# Substitutions in a minibinder against a Fido domain-containing protein

The surface covered on this Fido domain-containing protein was mostly helical, with nonpolar side chains set among charged and polar ones, and it extended onto a neighbouring loop and the N-terminal segment.

Target sequence: MNGILGEPDGATPLDPDELEGLKFDHITTRGELDELEQANIQAGLLWLGRRRKTDILTDDFLRELHRRLFGDVWGWAGTYRLREKNIGIDPMMIGVSIRHLLGDAKFWVENTTYPPLEAAARFHHRLVQIHPFANGNGRHARIAADTYLTECFEHAPIDWENGADLTNNNERRDAYIAALRAADGHDYDPLLEFVGCGDCNNDNG

Starting sequence of the 74-residue minibinder: SDEEEEQMIRRMFAAMERKEAELKAKGASREQRREILLFFRRQLIKLMAAIYGLSKAEQEEIYREAKAKVLAEQ

Folding the sequences together gives this model.
């Protein structure tokens, strides 16, 4: 085994379109990139846990989080994308859509609209669906949802990986992708099961 | 906890050492290896800053010293 980043998957060459903004000239494979990103993410997660607590349901927090996770690797970290992608919404609508999501997330806390895990799963899914950054959206959205749980609901974070690596092919990753696809069609039940919300399906929330 | 924080630092050091060895084995140039070492040093400094409350000035001083050492060792 060549490490936690999965050396066989790591030999995949990077797509030239993915290289825009990369701060290192010699990084040419997925595994090389993943190792640098994981190191940056680790530092960002420690910052997140130690930071002076502020309102996390803000545009500024979402952007700063992304910058802290990826900013030593990518020049575009913390900046919403301006280019169309195969996934995600029209870039011109990202700012408005984030504002609406943050308003909804705040409403859900204030009004106990959903159980905490369901609120976090819905927040996560909508962030992924918006896809606001050039890359790193999945990891950013998972961390943002955990922060929403811990700081707005005083609930434990989600065990997203459950012993598996979501960046490499495996059954856990397949379940996650399938759950997001179902949520795109307004069926949140698979995602709620994925995050461990055993009672979410029985509530009107 | 102090143990979890020590583990984070140890794992980051191990990742840095493993990556440098891999790059050396693949024939990466000395300059390419330096670039990666300095990237990992930056991550380590960020961990230390969060754990020990280092100012930005302290972080840059530590980084400057690490950079000088990395450049001198080649």
């Amino acid at each position: 085994m060549n490490g936690i980043l999965g050396e066989p998957d790591g030999a995949t060459p990077l797509d030239p379109d993915e290289l825009e903004g990369l701060k290192f000239d010699h990084i040419t494979t997925r595994g090389e990139l993943d190792e640098l990103e994981q190191a940056n993410i680790q530092a960002g997660l420690l910052w997140l846990g130690r930071r002076r607590k502020t309102d996390i349901l803000t545009d500024d927090f979402l952007r700063e989080l992304h910058r802290r996770l990826f900013g030593d690797v990518w020049g575009w970290a913390g900046t919403y994308r301006l280019r169309e992608k195969n996934i995600g919404i029209d870039p011109m609508m990202i700012g408005v859509s984030i504002r609406h999501l943050l308003g909804d997330a705040k409403f859900w806390v204030e009004n106990t609209t959903y159980p905490p895990l369901e609120a976090a799963a819905r927040f996560h899914h909508r962030l992924v669906q918006i896809h606001p950054f050039a890359n790193g959206n999945g990891r950013h959205a998972r961390i943002a949802a955990d922060t929403y749980l811990t700081e707005c609901f005083e609930h434990a974070p989600i065990d997203w990986e459950n012993g598996a690596d979501l960046t490499n092919n495996n059954e856990r990753r397949d379940a996650y992708i399938a759950a997001l696809r179902a949520a795109d069609g307004h069926d949140y039940d698979p995602l709620l099961e994925f995050v461990g919300c055993g009672d979410c399906n029985n509530d009107n929330g | 906890s102090d143990e979890e924080e020590e583990q984070m630092i140890r794992r980051m050091f191990a990742a840095m050492e493993r990556k440098e060895a891999e790059l050396k084995a693949k024939g990466a140039s000395r300059e390419q290896r330096r670039e990666i070492l300095l990237f990992f040093r930056r991550q380590l400094i960020k961990l230390m800053a969060a754990i020990y409350g280092l100012s930005k000035a302290e972080q840059e001083e530590i980084y400057r010293e690490a950079k000088a050492k990395v450049l001198a060792e080649q």

All structures and binding changes described here were computed, and none was measured. The starting design could not be placed reliably on the target.

## Step 1: F to Y at position 39

For this binder, F to Y at position 39 was predicted to hinder binding. The substitution added a hydroxyl to an aromatic ring in binder helix 2. Neither version had a dependable placement, so contacts could not explain the loss, and F39 stayed.

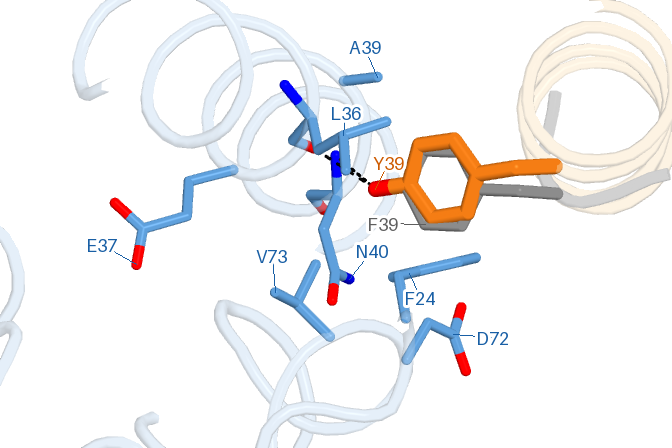
F to Y at position 39 near target F24, L36 and D72, with the old side chain gray, the new one orange and target residues blue. Throughout, dashed lines are the polar contacts of just the one model drawn; some don't hold up in repeat predictions, and the text doesn't count them.

## Step 2: F to Y at position 39, Q to R at position 43

What F to Y at position 39 with Q to R at position 43 did to predicted binding was reduce it. Adding a positive charge one turn along helix 2 did not rescue the tyrosine variant. Its placement remained uncertain, and both substitutions were dropped.

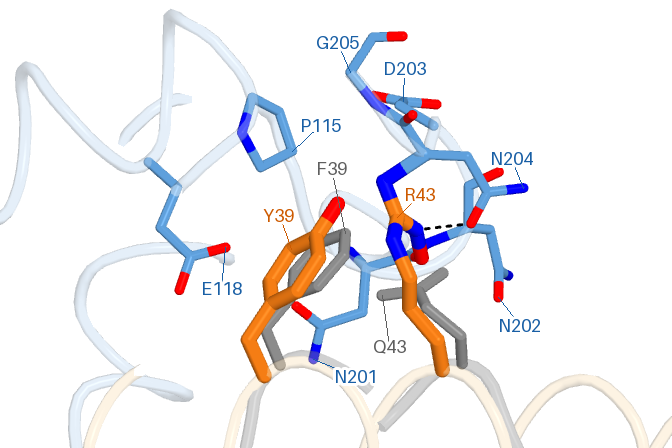
F to Y at position 39 and Q to R at position 43, with the old binder laid onto the new pose and target P115, E118 and D203 drawn.

## Step 3: F to W at position 39, K to R at position 46, E to G at position 73

The variant with F to W at position 39, K to R at position 46 and E to G at position 73 was modelled as a compromised binder. It enlarged a ring and exchanged basic residues in helix 2, and removed an acid from the binder's tail. No reliable structure showed which change mattered, and none was kept.

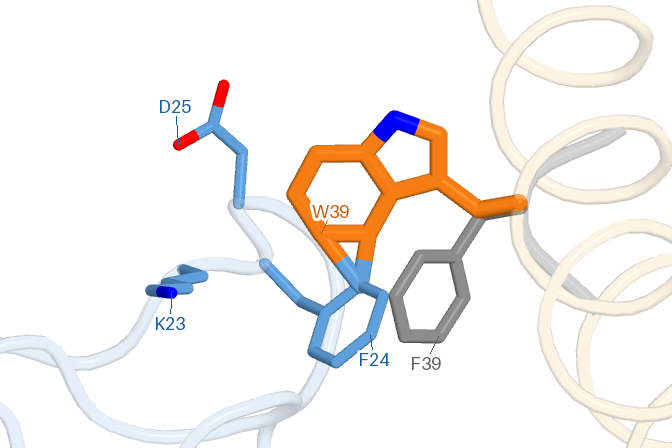
F to W at position 39 beside target K23, F24 and D25, with the old binder laid onto the new pose.

## Step 4: Q to Y at position 43

The computed verdict on Q to Y at position 43 was reduced binding. A bulky ring replaced a flexible amide in helix 2, but the binder's position was too uncertain to suggest a cause. The starting design remained the best so far.

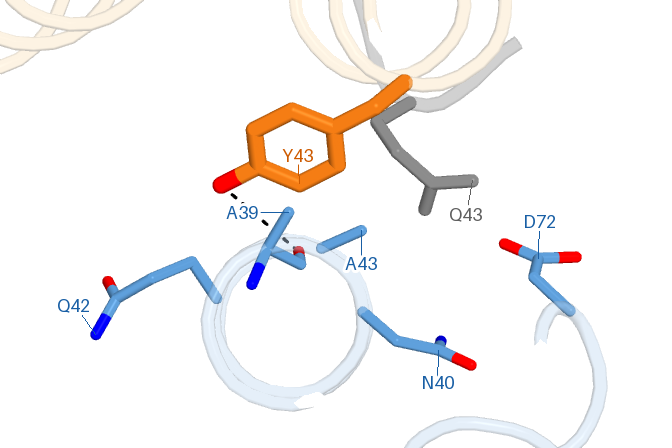
Q to Y at position 43, shown with target A39, A43 and D72.

## Step 5: Q to E at position 32, R to A at position 41, K to R at position 46

Versus the best design so far, the variant with Q to E at position 32, R to A at position 41 and K to R at position 46 was predicted to bind about equally well. Helix 2 became less positive without gaining a dependable placement, and the set was not carried forward.

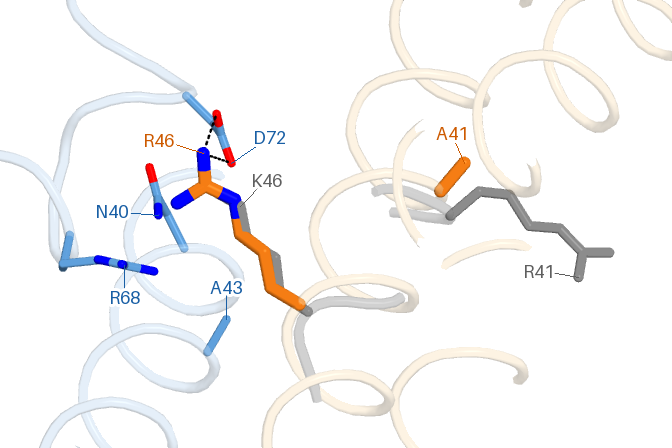
K to R at position 46 and R to A at position 41, shown with target N40, A43, R68 and D72.

## Step 6: K to S at position 19

K to S at position 19 helped predicted binding. The previously unplaced binder now had a credible position, with S19 in helix 1 just grazing target E35. Since serine contributed so little contact, the gain probably came from removing a lysine that fitted poorly. This became the best design so far.

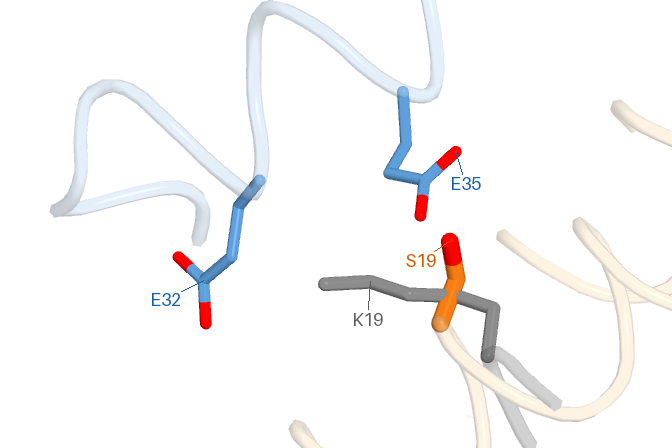
K to S at position 19 beside target E32 and E35.

## Step 7: S to M at position 19, E to H at position 22

Relative to the best design so far, S to M at position 19 with E to H at position 22 improved predicted binding greatly. Where binder S19 had brushed target E35, M19 lay against target E32, E35 and L36. One turn along helix 1, binder E22 had scarcely reached target E32, whereas H22 hydrogen-bonded to it and rested against both it and target L5. Elsewhere, binder K26 lost a hydrogen bond to the backbone of target H26.

Methionine plausibly covered the leucine and the carbon stems of the glutamates, while histidine replaced an acid facing an acid with a hydrogen-bond partner. This step alone could not divide the credit, and both substitutions were kept.

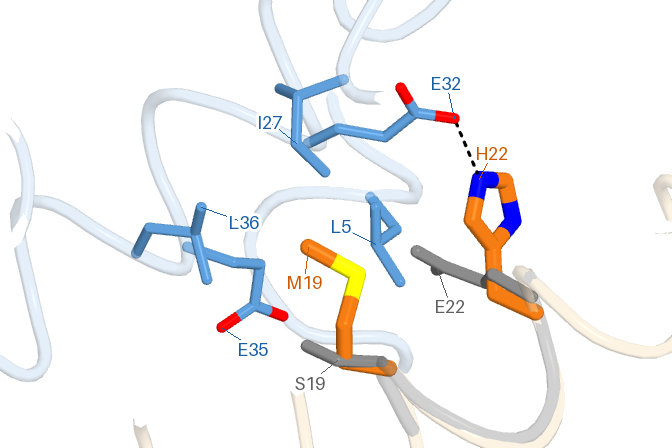
S to M at position 19 and E to H at position 22 near target L5, E32, E35 and L36, with the old binder laid onto the new pose.

## Step 8: H to W at position 22, Q to Y at position 32, A to K at position 50

The variant with H to W at position 22, Q to Y at position 32 and A to K at position 50 behaved in the prediction as a severely compromised binder. Beforehand, binder H22 had hydrogen-bonded to target E32, binder Q32 had met target H26, and binder A50 had sat against target L46 and R50. Afterwards, no reliable placement remained. The larger rings may have crowded their sites, or the lysine may have repelled target R50, but these possibilities were not separated. All three were discarded.

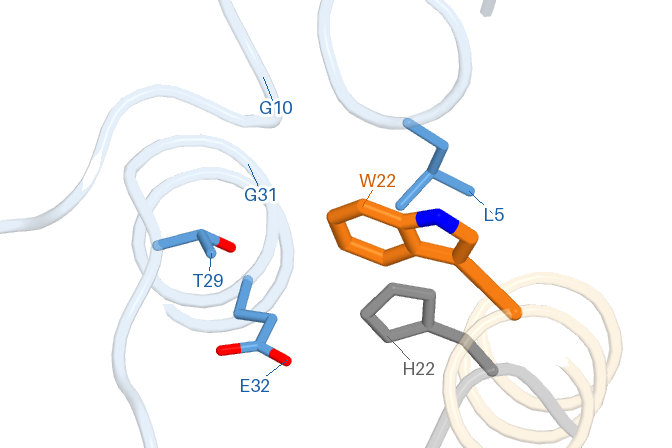
H to W at position 22, shown with target L5, T29 and E32.

## Step 9: F to D at position 39

The verdict on F to D at position 39 was sharply reduced predicted binding. Binder F39 had nestled among target F24, L36, A39, D72 and V73, and the aspartate variant could not be placed with confidence. A short acid would probably leave this largely nonpolar patch unfilled while bringing a like charge near target D72. F39 was retained.

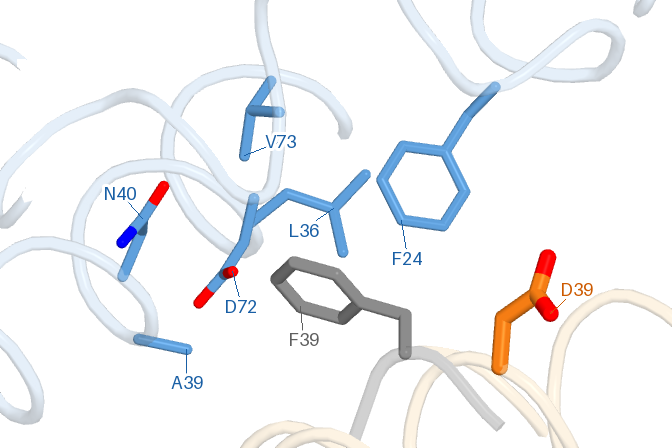
F to D at position 39 among target F24, L36, A39, D72 and V73.

## Step 10: F to S at position 39

Versus the best design so far, the variant with F to S at position 39 was predicted to bind far worse. Taking the ring from the same patch again left the placement uncertain. Serine is uncharged, so lost nonpolar packing seemed the likelier shared cause of this result and the aspartate one. F39 stayed.

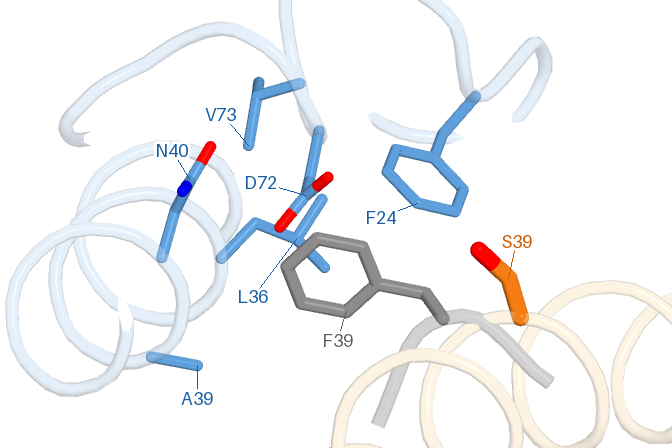
F to S at position 39 among target F24, L36, A39, D72 and V73.

## Step 11: E to D at position 5

For this binder, E to D at position 5 was predicted to help binding. Both acids, near the start of helix 1, formed a salt bridge with target R50. The shorter side chain may have held that pairing with less loss of flexibility, although the unchanged contacts did not explain the gain. D5 was carried forward.

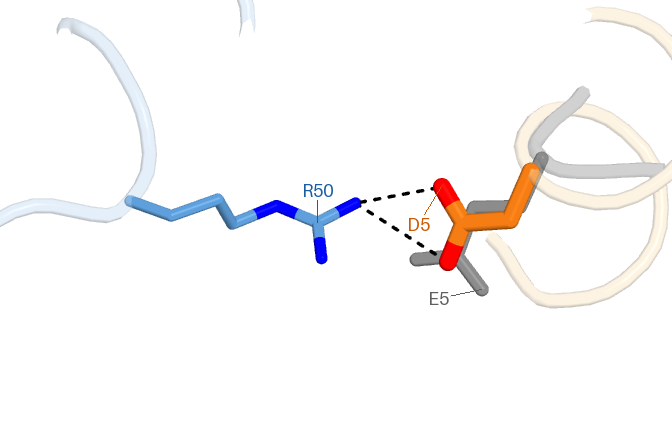
E to D at position 5 beside target R50.

## Step 12: Q to E at position 32, R to Q at position 34, L to I at position 44

What Q to E at position 32, R to Q at position 34 and L to I at position 44 together did to computed binding was improve it. Binder E32 kept the glutamine's packing and backbone hydrogen bond with target H26. Positions 34 and 44, also in helix 2, had no consistent contact with the target before or after.

New contacts appeared elsewhere, between binder M12 and target Q42 and between binder I36 and target I27, suggesting that the helices had settled a little differently. No single substitution could be credited, and all three were kept.

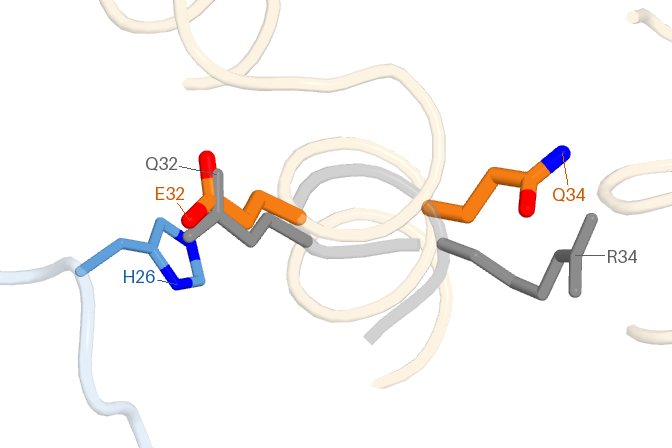
Q to E at position 32 and R to Q at position 34, shown with target H26.

## Step 13: M to K at position 19

The variant with M to K at position 19 was modelled as a much poorer binder. Methionine had lain across target E32, E35 and L36, and restoring the original lysine left the binder without a dependable placement. The nearby glutamates might have seemed to invite a positive charge, but the site apparently favored an uncharged side chain, perhaps because partly burying lysine's charge was costly. M19 was retained.

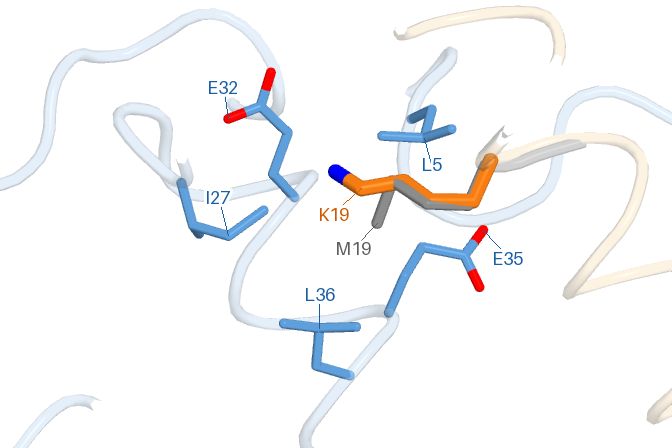
M to K at position 19 near target E32, E35 and L36, with the variant laid onto the earlier design's pose.

## Step 14: M to S at position 19

The computed verdict on M to S at position 19 was reduced binding. Serine only skimmed target L5 and E35, giving up methionine's packing against target E32, E35 and L36. Because binder H22 stayed in place, this isolated a contribution from methionine, which was kept. The loss was milder than with lysine, consistent with serine being tolerated but too short to fill the site.

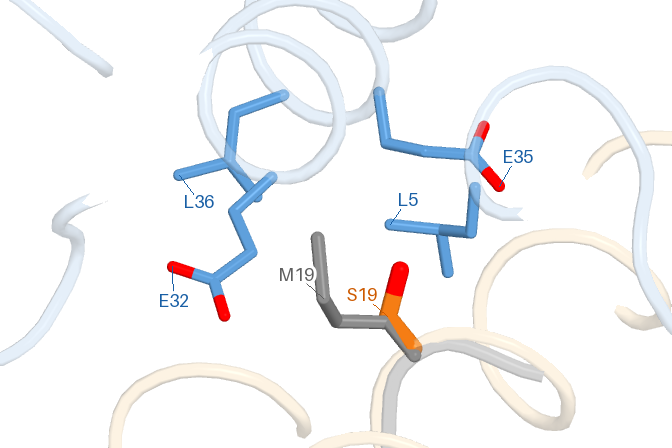
M to S at position 19 near target L5, E32, E35 and L36.

## Step 15: A to I at position 50

Versus the best design so far, the variant with A to I at position 50 was expected to bind about equally well. Alanine, late in helix 2, had touched target L46 and R50, and isoleucine also reached target W47. The added contact brought no evident benefit, so A50 stayed.

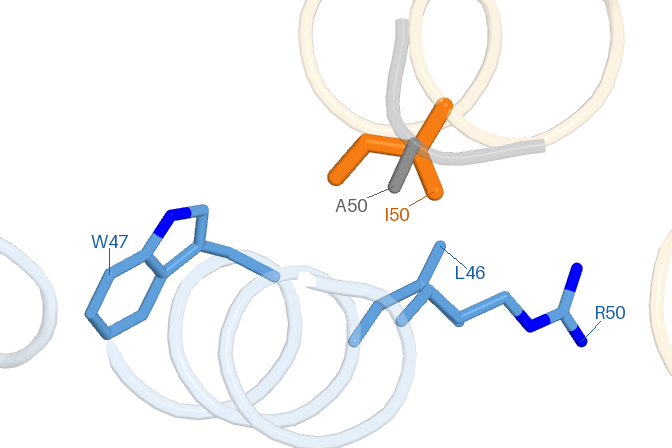
A to I at position 50 beside target L46, W47 and R50.

## The resulting design and what the predictions favored

The best design overall came from step 12: SDEEDEQMIRRMFAAMERMEAHLKAKGASREERQEILLFFRRQIIKLMAAIYGLSKAEQEEIYREAKAKVLAEQ

It carried D5, M19, H22, E32, Q34 and I44, had a confidently modelled interface, and was predicted to bind far better than the starting design.

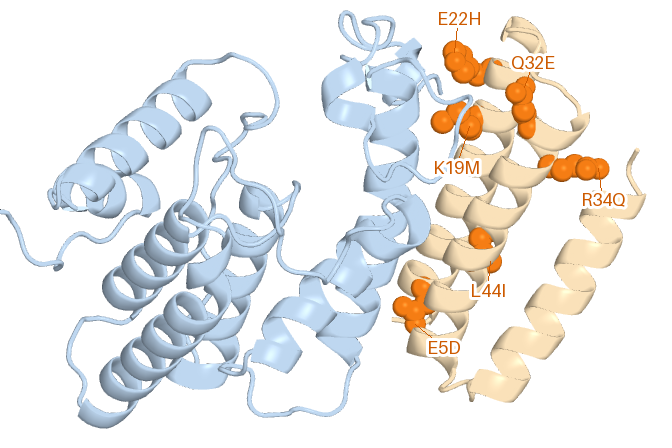
The whole final complex, with the target pale blue, the binder pale orange and side chains that differ from the start as orange spheres.

The predictions favored nonpolar side chains from both binder helices around target L36. Binder position 39 did best with phenylalanine: aspartate and serine were very costly, and tyrosine also lost ground, though in a design of uncertain placement. Position 19 favored methionine over serine, and serine over lysine. Binder I36 and F40 extended this packing, while M8, M12, L47 and I51 covered the stretch from target A39 to L46, although none of these was varied.

Around that core, the modelled interface used complementary polar groups. Binder H22 and K26 engaged target E32, binder R18 paired with target E35, and binder Q43 and K46 met target D72. Target R50 paired with an acid at binder position 5, preferably aspartate, and alanine sufficed at binder position 50.

The predictions argued against combining large rings at binder positions 22 and 32 with lysine at 50. Among single substitutions, they argued most strongly against a small polar or acidic residue at position 39, and against lysine at position 19 despite the target acids beside it.